Fitting a nanobody to a histidine triad protein

A surface that mixes charges, exposed backbone and hydrophobic side chains poses a chemical problem: a binder must cover the nonpolar parts without leaving polar groups buried and unpaired. The site studied here, on a histidine triad (HIT) family protein from Agitococcus, placed lysines and an aspartate among leucines, a tryptophan and the end of a helix.

Target sequence: MPTIFEKIIAGQAPCHKIAETNLALAFLDIRPLSKGHTLVIPKRHSLDLLAIEQHDLFAVMDLAQQVAKRQMTVLAADGITVWQHNRKAGGQDVFHFHTHVIPRWNGKKLNRPAPLATQQELAALAQLLQF

Starting nanobody: EVQLVESGGGLVQAGGSLRLSCAASGRTSSINAVGWFRQAPGKERTFVARILLAIDDTYYADSVKGRFTISRDNAKNTVYLQMNSLKPEDTAIYYCAARSLRRFTTTYQYWGQGTQVTVSS

This is the structural model for those sequences.
């Protein structure tokens, strides 16, 4: 069964794209922990850090770095949290490797629980962040 | 370089209101955040409020939440601090400060000269 990420890559589900390379895709999380919370995924399906091929892993992390730099300059983030979960026990909720790039501001806690963002909010953020 | 000029300070009775302005000039397109800080006599400068210019996201110190509002006028390169329900403990020199897009520093690089706010009992 394809995950939602395979559907997004195939153009069968919408997303708010930040950037795309030959091997990787970056788009906004619809339940953001902070404004600008971005997911970076390989275009080829890989389950987790244990399964991903080195070439895809490097492409994902390179794009994640560029996303983080964009968040620092465009959104004036004070810091960036990067995390990645593996398997159910590791907190993975979509079984397609994905890295979270989460901008942070001094004094602000992450949204927990993370509410569903409106399409208007996501579209506006994507326009600012896309590259 | 960016220059910041505060105005709107003065003497006001407790419970009153003031509106501070921070006018920016120079290379203002490089600015991604503006903040207000204050320094009471004999105290260190403390954070009051800030606005992220790209998304108009605001954040306030707990001591001013609900009483102060930061906003901006894009056309005039001006950021405002509306101060309502003023208390004697709000008495301070108020500074505006700006961060630039340059590098990944998180410190405010540009500072105004300050404007005095005095709240009498």
């Amino acid at each position: 069964m394809p995950t939602i990420f395979e559907k997004i890559i195939a153009g069968q589900a919408p997303c708010h794209k930040i950037a795309e390379t030959n091997l990787a895709l970056a788009f906004l999380d619809i339940r953001p922990l902070s404004k600008g919370h971005t997911l970076v995924i390989p275009k080829r399906h890989s389950l987790d850090l244990l399964a991903i091929e080195q070439h895809d892993l490097f492409a994902v992390m390179d794009l994640a770095q560029q996303v983080a730099k964009r968040q620092m300059t465009v959104l004036a983030a004070d810091g960036i949290t990067v995390w990645q979960h593996n398997r159910k026990a590791g907190g993975q909720d979509v079984f397609h490797f994905h890295t979270h790039v989460i901008p942070r501001w001094n004094g602000k806690k992450l949204n927990r629980p993370a509410p569903l963002a409106t399409q208007q909010e996501l579209a506006a953020l994507a326009q600012l962040l896309q590259f | 370089e960016v220059q910041l000029v505060e105005s709107g300070g003065g003497l006001v009775q407790a419970g009153g209101s003031l509106r501070l302005s921070c006018a920016a000039s120079g290379r203002t397109s490089s600015i991604n955040a503006v903040g207000w800080f204050r320094q009471a006599p004999g105290k260190e400068r403390t954070f009051v409020a800030r606005i992220l210019l790209a998304i108009d996201d605001t954040y306030y110190a707990d001591s001013v939440k609900g009483r102060f509002t930061i906003s901006r006028d894009n056309a005039k390169n001006t950021v405002y601090l509306q101060m309502n329900s003023l208390k004697p403990e709000d008495t301070a020199i108020y500074y505006c400060a700006a961060r630039s897009l340059r590098r990944f520093t998180t410190t405010y690089q540009y500072w105004g000269q300050g404007t005095q706010v005095t709240v009498s009992s």

All structures and binding outcomes described here were computed, and none came from an assay. Numbering runs sequentially along each chain, not by an antibody scheme, and residues belong to the binder unless marked as the target's.

At the start, Asn32 in CDR1 and Arg99 in CDR3 hydrogen-bonded to the target backbone, and Arg99 also paired with target Asp78. In CDR2, Leu52 lay against target Trp105, while Asp57 formed salt bridges with target Lys35 and Lys108.

Trial 1. Applied to the starting design, Phe104Ile + Thr106Ile was predicted to disfavor binding. Position 104 kept target Lys69 but exchanged target Thr73 for Met72. Ile106 only grazed target Asp78, where threonine had packed. Either change could have been responsible, and neither was kept.

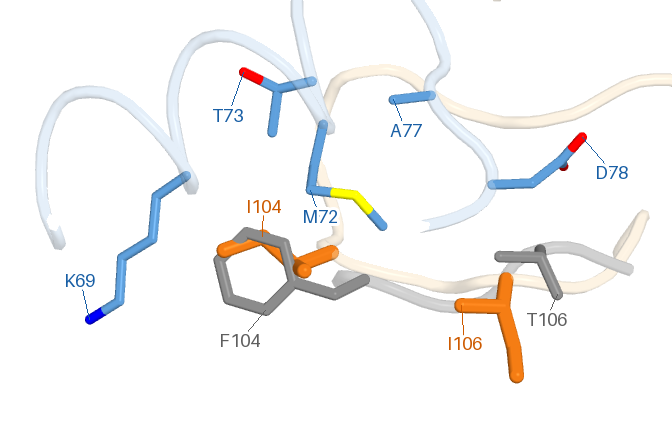
Phe104Ile + Thr106Ile, with old side chains in gray, new ones in orange, and target residues including Lys69, Met72 and Asp78 in blue. Only one of the repeated predictions is pictured each time, with dashes for its possible hydrogen bonds; the discussion ignores those that don't recur across predictions.

Trial 2. With Ser30Ile + Leu101Arg, the modelled binder held the target more firmly. Position 30 made no lasting contact before or after, and arginine rested on target Thr73 as leucine had, so the contacts did not explain the gain. Both mutations were carried forward.

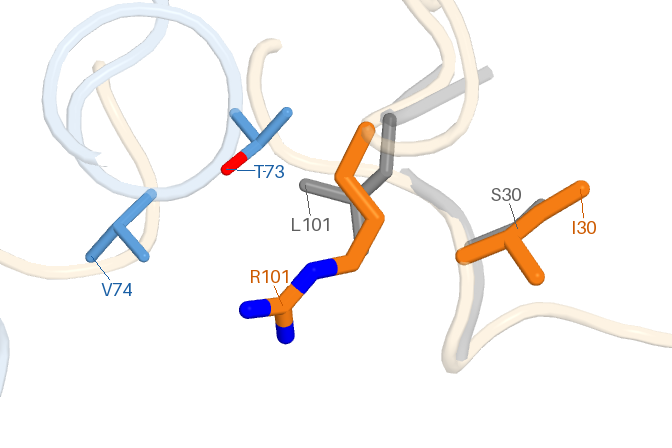
Ser30Ile + Leu101Arg, shown with target Thr73 and Val74.

Trial 3. Against the target, the Asn32Thr + Leu52Phe + Ile55Val variant was predicted to perform far worse than the best design so far. The original residues had supplied a backbone hydrogen bond to target Thr73 and packing against target Lys35, Leu75, Ala76 and Trp105. The variant could not be placed reliably, leaving the cause unresolved, and was dropped.

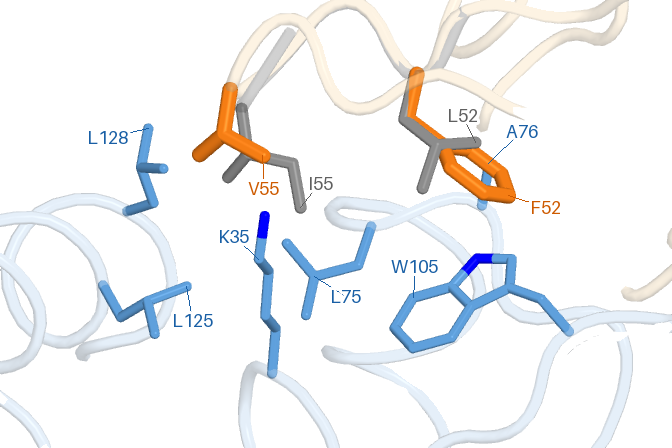
Leu52Phe + Ile55Val, overlaid on the earlier design's pose, with target Lys35, Leu75 and Trp105.

Trial 4. In the model, Tyr59Phe + Arg101Tyr looked like a worse binder than the best design so far. Phe59 still lay against target Gly107 and Lys108 but lost tyrosine's hydrogen bond to the glycine backbone. Tyr101 stayed on target Thr73 without arginine's charge. The two effects could not be separated, and the pair was discarded.

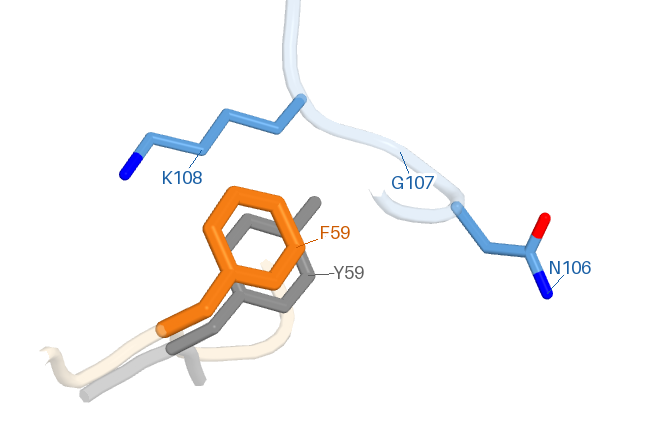
Tyr59Phe with target Asn106, Gly107 and Lys108.

Trial 5. Asn32Ser + Phe104Tyr was expected to lower affinity and was not kept. Tyr104 preserved the contacts with target Lys69 and Thr73. The shorter Ser32 lost the backbone hydrogen bond to target Thr73 and hardly reached target Ala76, making it the likelier cause.

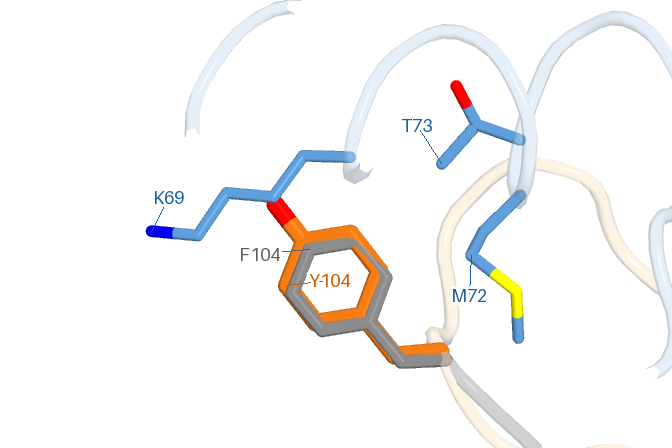
Phe104Tyr with target Lys69, Met72 and Thr73.

Trial 6. Applied to the best design so far, Ala33Arg + Arg101Leu + Phe104Gly was computed to disfavor binding. Where alanine had only brushed target Ala76, Arg33 hydrogen-bonded to its backbone and paired with target Asp78. Leu101 remained on target Thr73, but Gly104 gave up the packing on target Lys69 and Thr73. The losses apparently outweighed the new polar contacts, and the set was dropped.

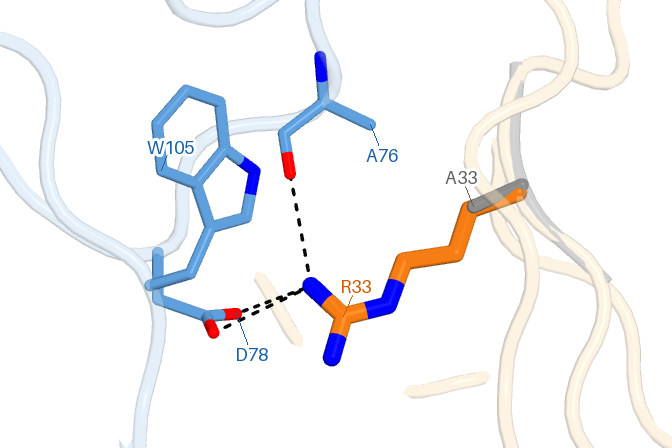
Ala33Arg with target Ala76, Asp78 and Trp105.

Trial 7. With Ala33Ser + Ile55Leu + Arg103Thr, the binder was predicted to hold the target more firmly. Leu55 kept target Lys35 and Leu75 and also reached target Trp105, perhaps because leucine branches farther from the backbone than isoleucine. Position 33 remained marginal, position 103 stayed out of steady contact, and Ala54 lost target Val74. Leu55 was a plausible but unproven source of the gain. All three were carried forward.

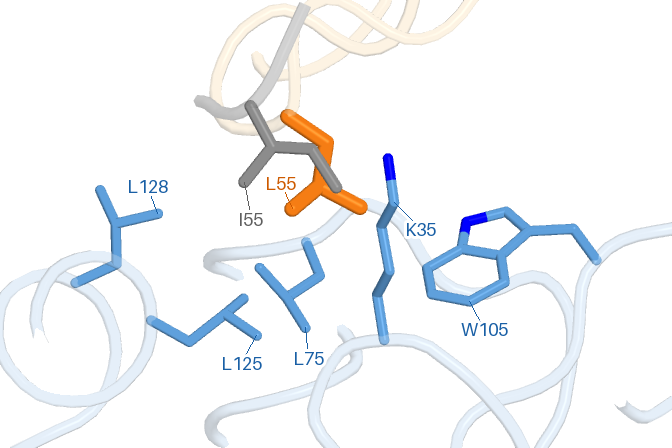
Ile55Leu with target Lys35, Leu75 and Trp105.

Trial 8. The Arg50Ser + Leu52Lys variant performed far worse in prediction than the best design so far. This was despite removing a positive charge near target Lys108 and adding a salt bridge from Lys52 to target Asp78. Placing a charge against target Trp105 may have carried a desolvation cost, and Leu55 also left target Lys35 and Leu75 for Leu128. Neither mutation was retained.

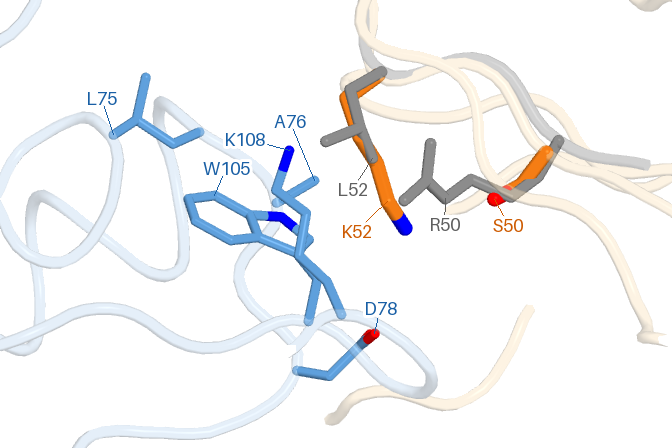
Arg50Ser + Leu52Lys with target Asp78, Trp105 and Lys108.

Trial 9. As modelled, Leu55Phe + Asp57Glu + Tyr59Pro looked like a much worse binder than the best design so far and was set aside. Phe55 kept leucine's partners and Glu57 kept both salt bridges, but Pro59 lost target Gly107 and Lys108. Proline lacks an aromatic face and may also have strained the backbone.

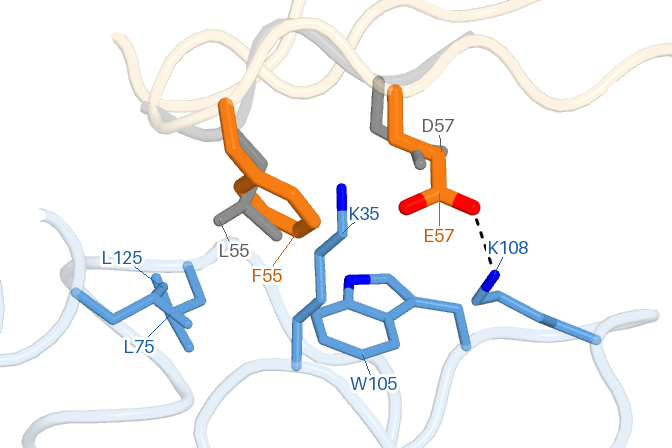
Leu55Phe + Asp57Glu with target Lys35, Trp105 and Lys108.

Trial 10. Ala54Phe + Arg101Ala was expected to lower affinity and was discarded. Phe54 added target Val74 to the existing contact with target Leu128, and Ala101 still met target Thr73. These contacts offered no clear reason for the decline.

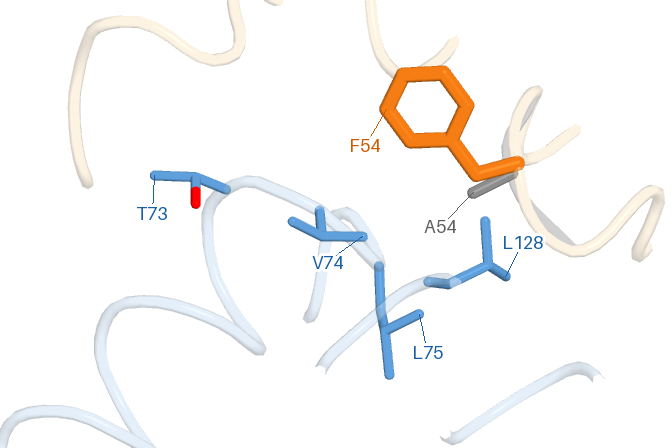
Ala54Phe with target Val74 and Leu128.

Trial 11. Applied to the best design so far, Leu55Tyr + Thr106Ile was predicted to disfavor binding strongly. Tyr55 exchanged target Leu75 and Trp105 for Leu125 and Leu128, while position 106 stayed on target Asp78. Ala54 lost target Leu128, and Asp57 lost its salt bridge to target Lys35, suggesting that the long phenolic side chain disturbed its neighbors. The pair was dropped.

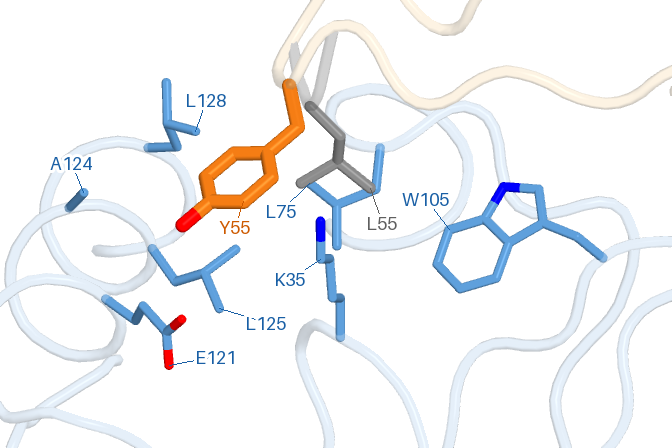
Leu55Tyr with target Lys35, Leu75, Trp105, Leu125 and Leu128.

Trial 12. With Tyr59Thr + Arg99Leu + Arg101Asp, the modelled binder held the target far less firmly. No dependable binding geometry emerged, and the set was rejected. Leucine could not reproduce the side-chain bonds of Arg99 to target Asp78 and the backbone of target Ala76 and Ala77, although losing the ring at 59 or reversing the charge at 101 may also have mattered.

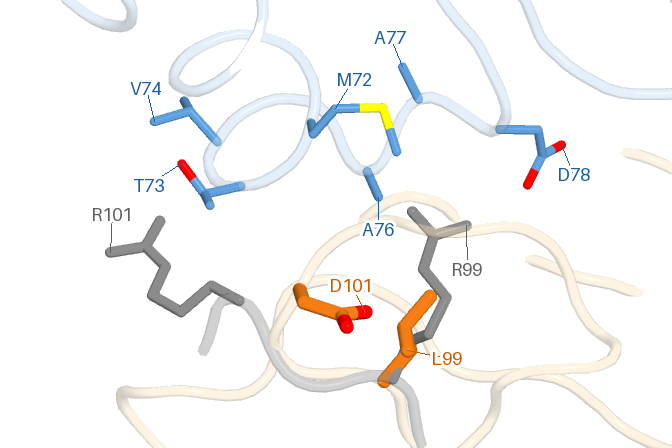
Arg99Leu + Arg101Asp, overlaid on the earlier design's pose, with target Thr73, Ala76, Ala77 and Asp78.

Trial 13. Against the target, the Tyr59Phe + Phe104Thr variant was predicted to perform better than the best design so far. Tyr59 by then showed no backbone hydrogen bond to lose, and Phe59 traded target Gly107 for Trp105 while keeping target Lys108. Thr104 kept target Lys69 and traded target Thr73 for Met72. Arg50 left the like-charged target Lys108 to pair with target Asp78, and Arg99 gained a backbone hydrogen bond to target Met72. Both mutations were carried forward. Since Tyr59Phe had also appeared in trial 4, its partner mutation or background evidently mattered.

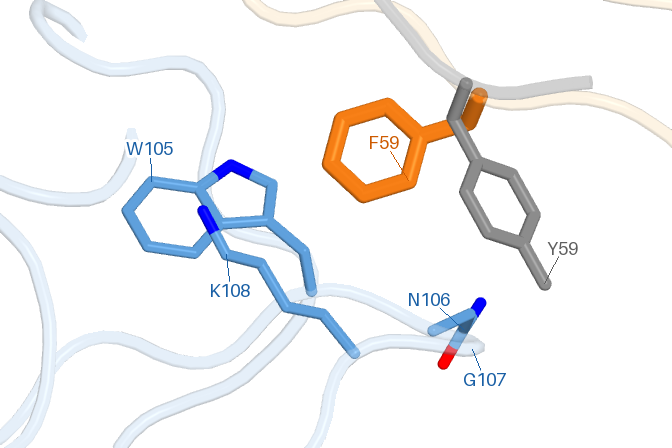
Tyr59Phe with target Trp105, Gly107 and Lys108.

Trial 14. In the model, Leu55Tyr + Thr103Ala looked like a far worse binder than the best design so far and was not kept. Position 103 only skimmed target Thr73 in either form. Tyr55 again abandoned target Leu75 and Trp105, this time hydrogen-bonding to the backbone of target Leu125, and Asp57 lost its salt bridge to target Lys108. Together with trial 11, this implicated the tyrosine.

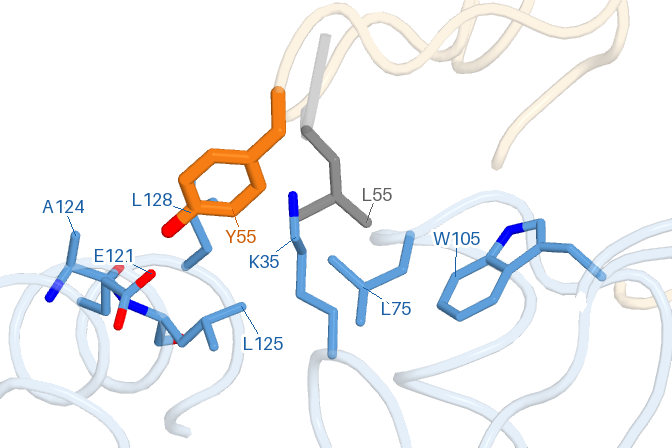
Leu55Tyr with target Leu75, Trp105, Leu125 and Leu128.

Trial 15. Arg50Leu + Arg99Tyr was expected to lower affinity sharply and was discarded. It removed both arginines paired with target Asp78, one of which also bound the backbone of target Met72, Ala76 and Ala77. Loss of this network was a likely cause, though the variant's placement was too uncertain to inspect.

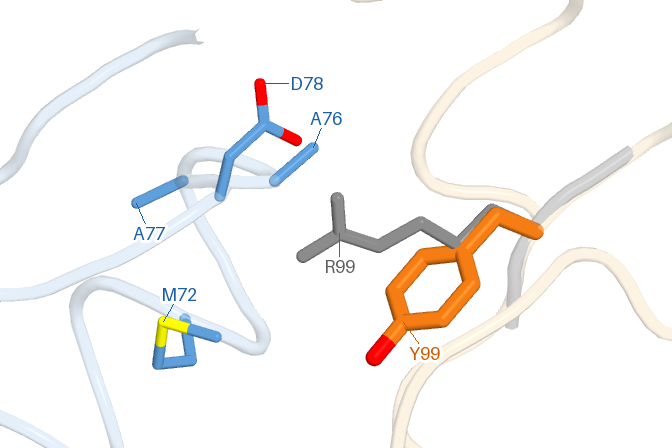
Arg99Tyr, overlaid on the earlier design's pose, with target Met72, Ala76, Ala77 and Asp78.

Trial 16. Applied to the best design so far, Arg50Trp + Leu55Asn was computed to disfavor binding heavily. No trustworthy complex resulted, and the pair was dropped. A bulky neutral ring had replaced a partner of target Asp78, and a polar amide had replaced the leucine against target Leu75 and Trp105. Either might have been a poor match.

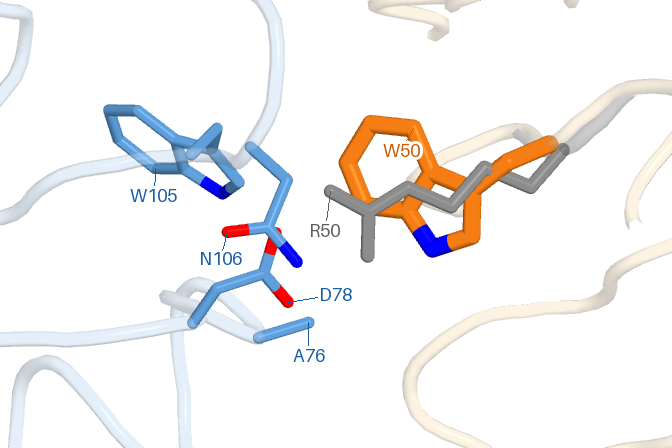
Arg50Trp, overlaid on the earlier design's pose, with target Ala76, Asp78 and Trp105.

Trial 17. With Leu52Met + Phe59Trp, the binder was predicted to hold the target less firmly. Trp59 kept phenylalanine's contacts and added a backbone hydrogen bond to target Asn106. However, position 52 moved from target Trp105 to Leu75, and Leu55 exchanged its former partners for target Leu128. The disturbed packing probably cost more than the bond returned, and neither mutation was kept.

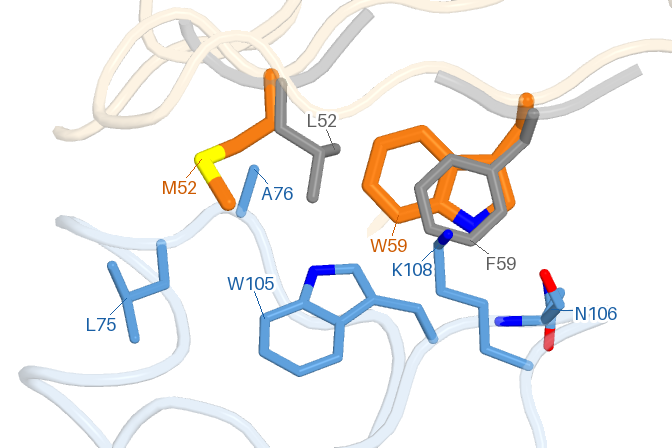
Leu52Met + Phe59Trp with target Leu75, Trp105, Asn106 and Lys108.

The best design overall came from trial 13 and carried Ser30Ile + Ala33Ser + Ile55Leu + Tyr59Phe + Leu101Arg + Arg103Thr + Phe104Thr. It was predicted to bind far better than the starting nanobody, with a confidently modelled interface.

Final sequence: EVQLVESGGGLVQAGGSLRLSCAASGRTSIINSVGWFRQAPGKERTFVARILLALDDTFYADSVKGRFTISRDNAKNTVYLQMNSLKPEDTAIYYCAARSRRTTTTTYQYWGQGTQVTVSS

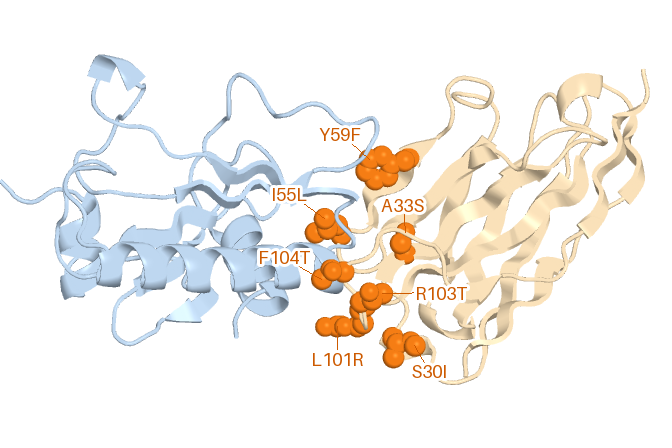
The final complex, with the target in pale blue, the binder in pale orange, and side chains that differ from the start as orange spheres.

Because mutations always came in groups, the preferences of individual positions remain inferences. The predictions favored nonpolar packing around target Trp105, supplied by leucines at 52 and 55 and phenylalanine at 59. Around it they favored matched polar groups: arginines at 50 and 99 for target Asp78, Arg99 and Asn32 for the backbone at the helix end, and aspartate at 57 for target Lys35 and Lys108. Arginine at 101 and threonine at 104 were also favored, for less clear reasons. The predictions argued against tyrosine at 55, lysine at 52, proline at 59 and replacing either Arg50 or Arg99, and against gaining a new hydrogen bond or salt bridge at the expense of existing packing.